Biochemist: The target is an HNH nuclease domain-containing protein from a marine sediment metagenome: MAIVTMSTRERFFSHVEKTDRCWLWTAYKDKDGYGVFHFVRRRQGIRKRLRAHRWSYEHHFGPIPKGYLIDHICRTSACVRPTHLRVVTPRENTILNSHSWQAHNAAKTHCKRGHPLTGANVRIHHRKDRPGCIERHCRKCGAARVRALRAARG

The starting design is a 94-residue minibinder: SDYARLFARSLTGETLARMIRNAAKLSAPELARRLARLRRVNPEAARLVLEAIGADSPRRPLRELVRLLDRGSDRDRYRVGRSLAEIAEAAMSQ

Predicted structure:
């Protein structure tokens, strides 16, 4: 039987919608909003799972240095465009994402527990003490915190 | 903001070498077309990239490229680095 098999590279790009700006992952995303790419290492036959943007970076620019993270310049967690990715230390990643609570919150695609900050799960709060400031809160995490507080009080 | 600074920092010698090696995989007409875009951004950077592609060892032109970029602002480094990364991106994405 003649089966048309896709290379790992071809399969990767079959899950990518290239726009004028971002390359958006269209398949499964993890709880943090990052695309997840499942593939088979050709030499070992072992099934592998890697965040799609990390695979894209390594495919285009080579290995990610040990101990480094890949951050999105575009602030779109589903983006896999290699020119929108940057190598940062964990310390830099923390500092850059917390320089301003407002900027950090506005740039998030997922809450710290991995819930998407989109659609029905995002609550928008306009600060009266900071005109023009918009805060985005995860409704799912808020509900869980309320449930935990109620359970603790009995 | 920090956009250009962080991208510019990722332009290590190793990353630049990899982008140049990948860029060398383009056909000569495609490479020439994309290098023309880089030349409009920074003619000296484009010359060094072409020299590195053609060299038996890219070490010297790569070192000169790193020095050129270190003398520039983060914005200048970003412009050159993004153009080169786009060339490497095209080469590897076909």
């Amino acid at each position: 039987m003649a089966i048309v098999t896709m290379s790992t590279r071809e399969r990767f790009f079959s899950h990518v919608e290239k726009t004028d700006r971002c390359w958006l992952w269209t398949a499964y995303k993890d709880k943090d909003g990052y695309g997840v790419f499942h593939f088979v290492r050709r030499r070992q036959g072992i099934r592998k799972r890697l965040r799609a943007h990390r695979w894209s970076y390594e495919h285009h620019f080579g290995p990610i240095p040990k101990g480094y993270l890949i951050d999105h310049i575009c602030r779109t967690s589903a983006c896999v465009r290699p020119t929108h990715l940057r190598v940062v230390t964990p310390r830099e990643n923390t500092i850059l994402n917390s320089h301003s609570w407002q900027a950090h919150n506005a740039a998030k695609t997922h809450c710290k527990r991995g819930h998407p900050l989109t659609g029905a799960n995002v609550r928008i709060h306009h600060r009266k003490d900071r005109p023009g400031c918009i805060e985005r809160h995860c409704r799912k995490c808020g509900a869980a915190r309320v449930r935990a507080l109620r359970a603790a009080r009995g | 903001s920090d956009y250009a600074r962080l991208f510019a920092r990722s332009l290590t010698g190793e990353t630049l070498a990899r982008m140049i090696r990948n860029a060398a995989k383009l056909s000569a007409p495609e490479l020439a077309r994309r290098l023309a875009r880089l030349r409009r951004v920074n003619p000296e950077a484009a010359r060094l990239v072409l020299e590195a592609i053609g060299a038996d060892s890219p070490r010297r032109p790569l070192r000169e490229l790193v020095r050129l970029l270190d003398r520039g602002s983060d914005r200048d480094r970003y412009r050159v680095g993004r153009s080169l990364a786009e060339i490497a991106e095209a080469a590897m994405s076909q």

Where do they meet?

Structural biologist: The binder's first helix lies against target Val87, Glu92 and Leu96, and its second against the target stretch from His60 to Pro63. Its sixth helix also reaches target His60 and Phe61, along with a patch including Trp23, Arg81 and Thr83. All the structures and binding changes here are computed predictions, not measurements.

Biochemist: The first step is E89S. How does it stack up against the starting design?

Structural biologist: Binder Glu89, in the sixth helix, forms a salt bridge with target Arg81, hydrogen-bonds to Thr83 and rests against Trp23, His60 and Pro82. The variant is predicted to be far behind, so we keep glutamate. No reliable bound arrangement emerges, probably because serine has neither the reach nor the charge for those partners.

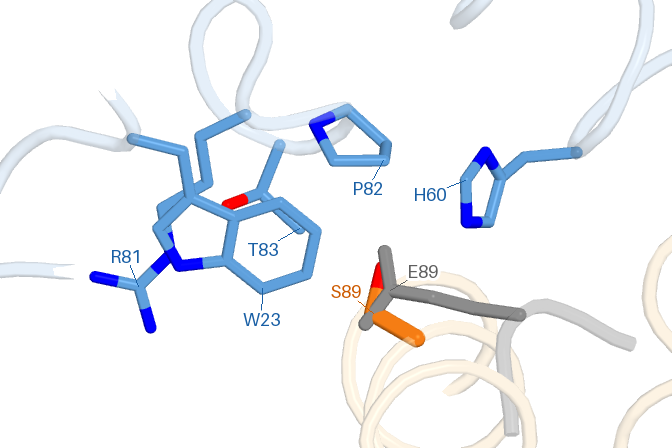
E89S is shown with the old side chain gray, the new one orange, and target Trp23, His60, Arg81, Pro82 and Thr83 blue. In every panel, a dashed line is a polar contact in that particular model; the discussion ignores those that don't recur across predictions.

Biochemist: Does L6I improve binding, or is it a liability?

Structural biologist: Binder Leu6, in the first helix, lies against target Leu96. The swap greatly improves predicted binding, and this becomes the working design. Ile6 meets target Glu92 instead, and binder Glu86 gains contact with target Thr83. Isoleucine branches closer to the backbone, which may seat this helix better.

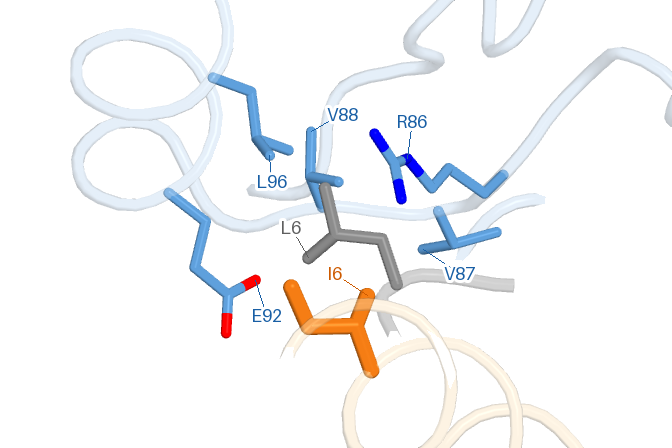
L6I is shown with target Arg86, Val87, Val88, Glu92 and Leu96.

Biochemist: How does R18K with E89L compare with the working design in affinity?

Structural biologist: Binder Arg18, in the second helix, touches target Phe61 and Gly62, while Glu89 holds target Arg81 and Thr83. The pair falls far short in predicted affinity and is dropped. The binder can't be placed with confidence. I suspect leucine, which can't make glutamate's polar bonds, but this step doesn't separate the swaps.

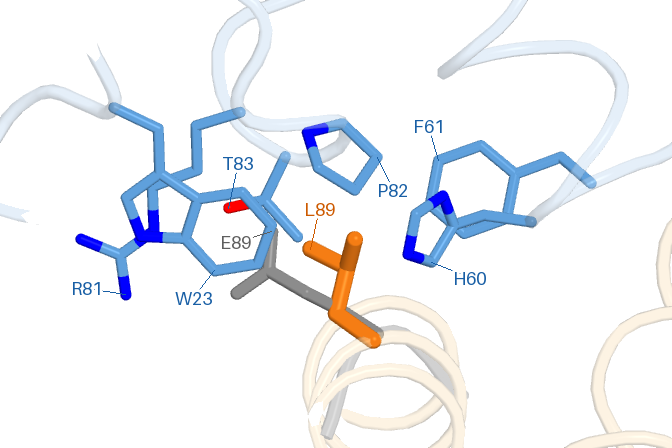
E89L is laid onto the earlier pose, near target Trp23, Arg81 and Thr83.

Biochemist: Is a variant with Y3P and I6R a stronger binder?

Structural biologist: In the binder's first helix, Tyr3 contacts target Arg86, and Ile6 contacts target Glu92. No, it's predicted to be much weaker, and neither swap stays. It has no convincing docked position. Proline could disturb the start of the helix, or arginine could be too long and polar for isoleucine's place.

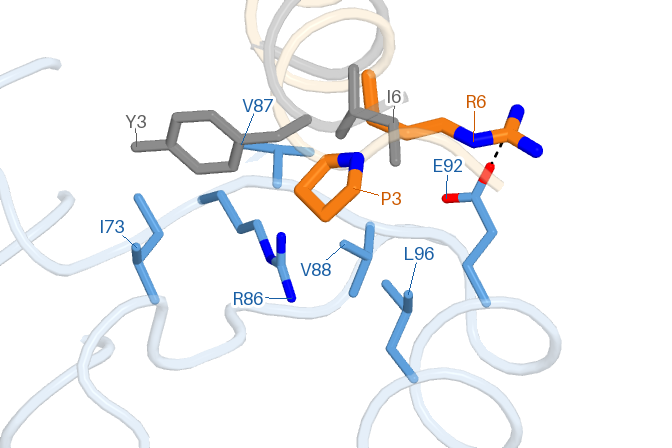
Y3P and I6R are shown near target Arg86, Glu92 and Leu96.

Biochemist: How should D2L be ranked?

Structural biologist: Binder Asp2, early in the first helix, has no lasting target contact. The prediction ranks D2L above the working design, so it's carried forward. Leu2 just grazes target Leu96, which binder Tyr3 now meets too, while binder Glu86 loses target Thr83. Replacing a charge with a hydrophobic group plausibly suits the surface around that leucine.

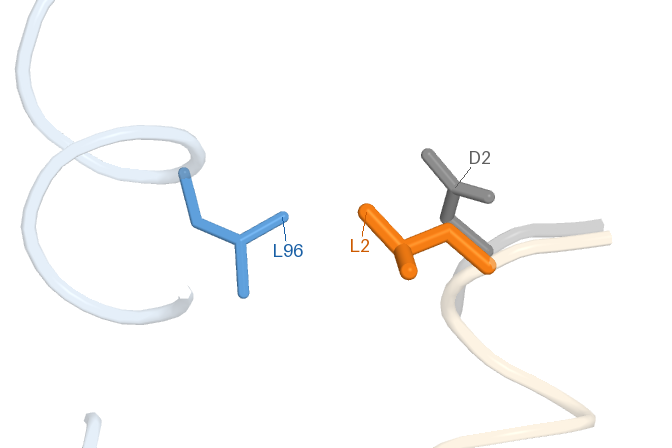
D2L is shown beside target Leu96.

Biochemist: How does A17R stack up?

Structural biologist: Binder Ala17 is in the second helix, with no regular partner on the target. The variant is computed to be roughly level, so alanine stays. Arginine finds no partner either, which may be why it matters little, although binder Glu89 loses some packing against target Arg81.

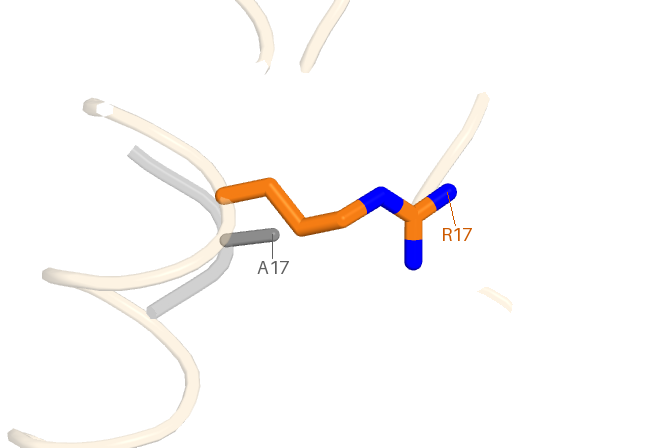
A17R is shown with no target residue close enough to draw.

Biochemist: Do L11F and R18N together help binding or hurt it?

Structural biologist: Binder Leu11, in a loop, doesn't consistently touch the target. Binder Arg18 now leans on target Phe61 and hydrogen-bonds to the Glu58 backbone. The pair improves predicted binding, and both join the working design.

Asn18 hydrogen-bonds to the backbone of target Phe61 and nestles against Phe61 and Gly62, while binder Phe11 makes no stable contact. Elsewhere, binder Phe7 replaces Tyr3 against target Arg86, binder Ser10 replaces Arg9 in bonding to the target Val87 backbone, and binder Ala88 reaches target Phe61. The short amide may fit that backbone well, or phenylalanine may adjust the binder from within; neither can take the credit alone.

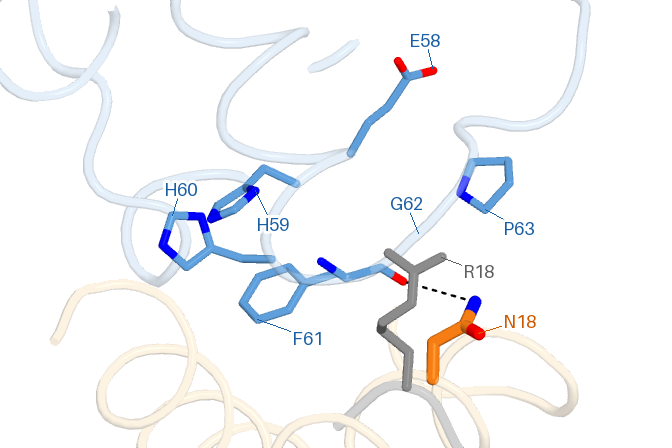
R18N is shown with the target stretch from Glu58 to Pro63.

Biochemist: I'd like to know how F7D with N18F compares in affinity.

Structural biologist: Those replace binder Phe7, against target Arg86, and binder Asn18, bonded to the target Phe61 backbone. Modelled affinity falls far short of the working design's, so both are discarded. There's no trustworthy complex to inspect. Aspartate gives up an aromatic face and phenylalanine gives up a hydrogen-bonding amide, so either could be responsible.

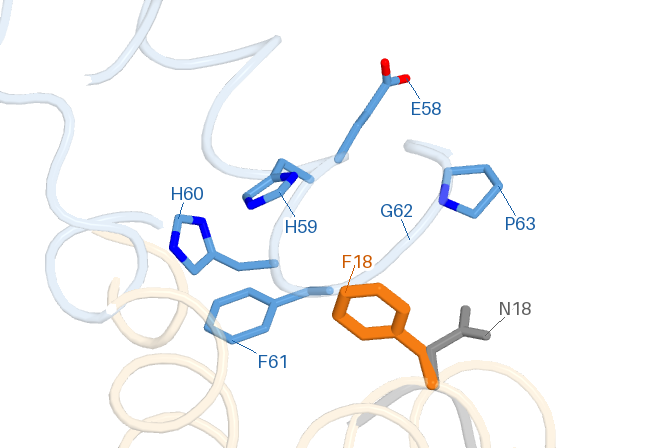
N18F is laid onto the earlier pose, beside target Glu58 through Pro63.

Biochemist: Does T15S make a stronger binder?

Structural biologist: Binder Thr15, in the second helix, only brushes target Tyr57 and Phe61. No, it's expected to bind more weakly, so threonine stays. Ser15 brushes Phe61 alone. Binder Phe7 loses target Arg86 and binder Ser10 loses its backbone bond, while binder Leu2 gains target Glu92 and binder Ile6 gains target Arg86 and Val88. Threonine's methyl group may fill a little useful space, but the contacts don't settle the cause.

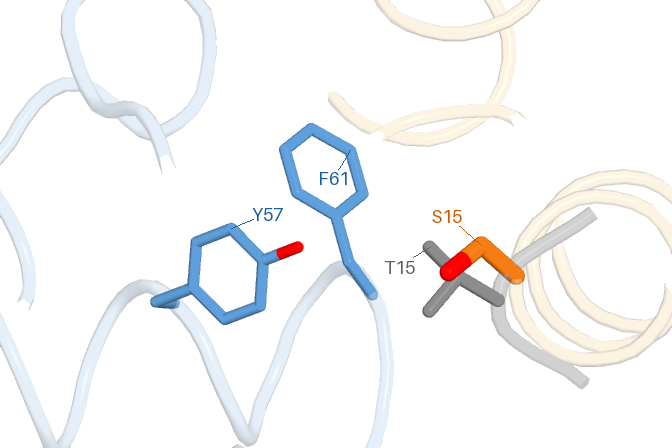
T15S is shown with target Tyr57 and Phe61.

Biochemist: Where does S10Q rank?

Structural biologist: Binder Ser10, in the loop after the first helix, hydrogen-bonds to the backbone of target Val87. The prediction puts the variant level with the working design, which keeps serine. Gln10 rests on Val87 and hydrogen-bonds to target Tyr57, while binder Arg9 recovers the Val87 backbone bond. It looks like an even trade of polar contacts.

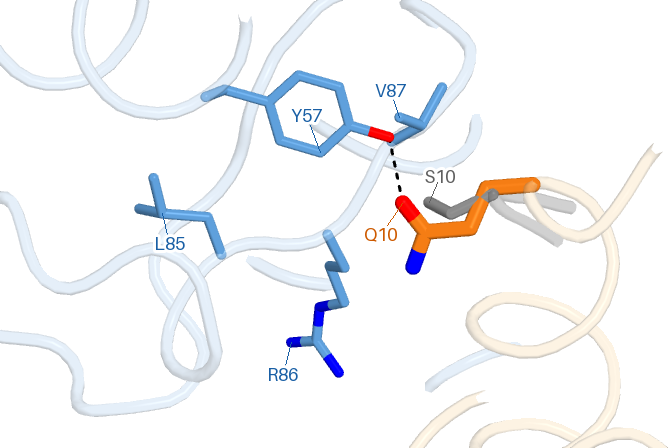
S10Q is shown with target Tyr57, Leu85, Arg86 and Val87.

Biochemist: How does A4E with R59D stack up?

Structural biologist: Neither binder Ala4, in the first helix, nor binder Arg59, in the fifth, has a persistent target contact. The pair comes out behind in predicted binding and isn't kept. The new residues don't engage the target either, so contacts don't explain this. The added negative charge might affect the binder's fold or its longer-range electrostatics.

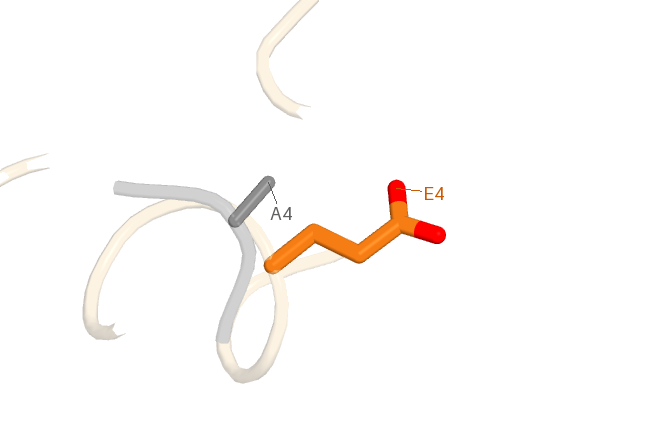
A4E is shown with no target residue near enough to draw.

Biochemist: Is E89Q an improvement or a liability?

Structural biologist: Binder Glu89 sits among target Trp23, Arg81, Pro82 and Thr83, with its salt bridge and hydrogen bonds intact. The swap is a severe predicted liability, so glutamate remains. The binder shifts position, and Gln89 has no steady hold on the target. Glutamine is about the same size and can still hydrogen-bond, which suggests the negative charge facing Arg81 is what matters.

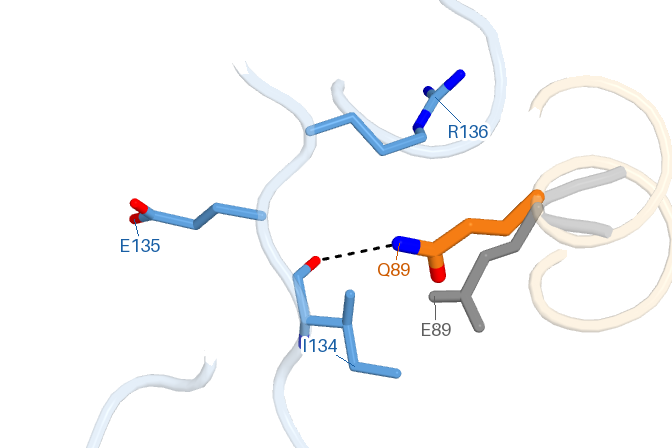
E89Q is shown with the old binder laid onto the new pose, near target Ile134, Glu135 and Arg136.

Biochemist: How does D74P compare in affinity?

Structural biologist: Binder Asp74 belongs to the sixth helix but doesn't engage the target. Predicted affinity closely matches the working design's, and the swap isn't adopted. Pro74 stays off the target too, perhaps explaining the tolerance. Binder Leu2, Ile6, Phe7 and Ser10 change contacts just as they do with T15S, so that rearrangement alone needn't be costly.

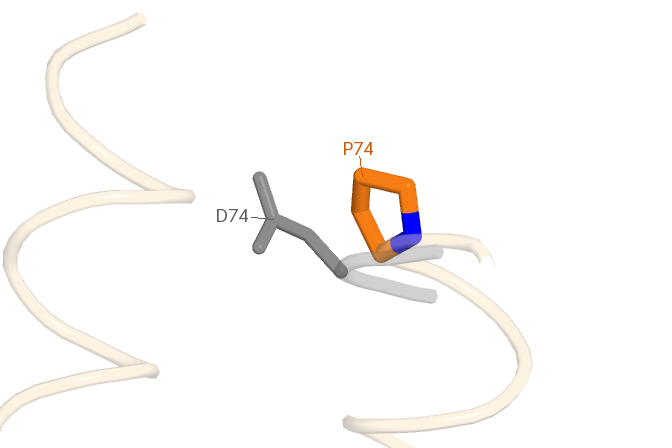
D74P is shown with the old binder laid onto the new pose and no target residue within drawing range.

Biochemist: Is the S10V variant a stronger binder?

Structural biologist: This removes the binder Ser10 hydroxyl, at the position bonded to the target Val87 backbone. No, it's modelled as weaker, and serine stays. Val10 lies against Val87 and binder Arg9 regains that backbone bond, but binder Asn18 loses its bond to target Phe61. Unlike glutamine, valine offers no substitute side-chain hydrogen bond, so this position seems to prefer a polar residue.

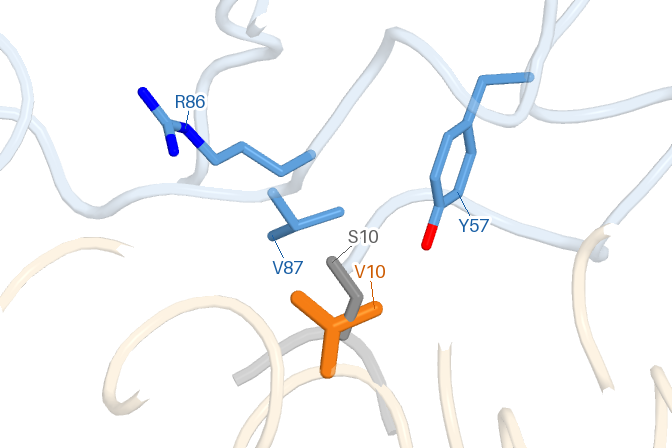
S10V is shown with target Tyr57, Arg86 and Val87.

Biochemist: How should E89R be ranked against the working design?

Structural biologist: Binder Glu89 still pairs with target Arg81 and bonds to Thr83. The prediction ranks the variant far below, and it's set aside. No dependable binding mode appears. Arginine would put a positive charge beside Arg81, probably turning attraction into repulsion.

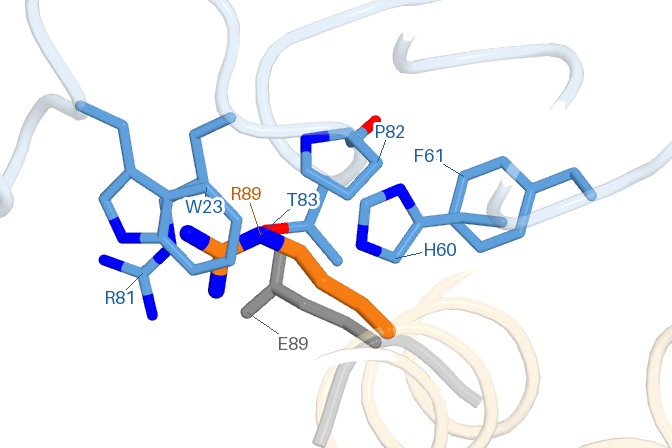
E89R is laid onto the earlier pose, near target Trp23, Arg81 and Thr83.

Biochemist: Which design comes out best overall?

Structural biologist: The one carrying D2L, L6I, L11F and R18N. It's predicted to bind far better than the start, with a confidently modelled interface. Its sequence is: SLYARIFARSFTGETLANMIRNAAKLSAPELARRLARLRRVNPEAARLVLEAIGADSPRRPLRELVRLLDRGSDRDRYRVGRSLAEIAEAAMSQ

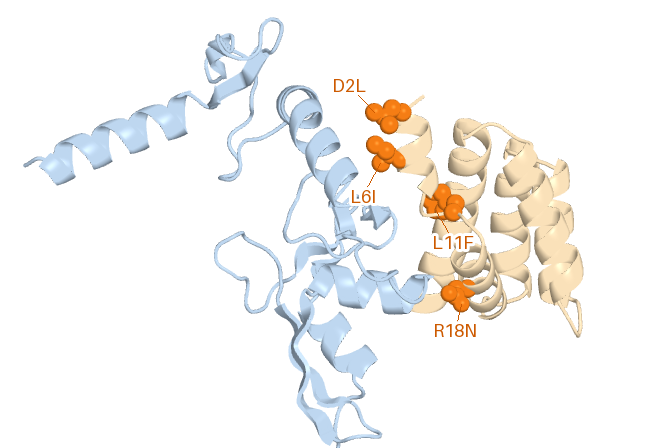
The whole final complex is shown with the target pale blue, the binder pale orange, and side chains that differ from the start as orange spheres.

Biochemist: So what does this target want from a binder?

Structural biologist: Above all, the predictions favor glutamate at binder position 89, facing target Arg81 and Thr83. Serine, glutamine and arginine each do far worse there, as does leucine in a paired swap.

Along the binder's first helix, they favor hydrophobic side chains: leucine at 2, near target Leu96, and especially isoleucine at 6, against target Glu92 and Leu96. Binder Tyr3 and Phe7 add aromatic contacts, though their importance is only suggested by paired swaps.

Near the target's backbone, they favor polar groups: serine or glutamine rather than valine at binder position 10, by target Val87, and asparagine at 18, by target Phe61, whose benefit is seen only together with binder Phe11. Threonine is preferred to serine at 15. Binder Met19, Ala85 and Ala88 also surround target Phe61, binder Met92 meets target His59 and His60, and binder Arg9 pairs with target Glu92, but no step tests those positions.

The predictions argue against removing or reversing the charge at 89, and against the pairs Y3P with I6R, F7D with N18F, and A4E with R59D. That last pair shows that even swaps without target contacts can cost predicted binding.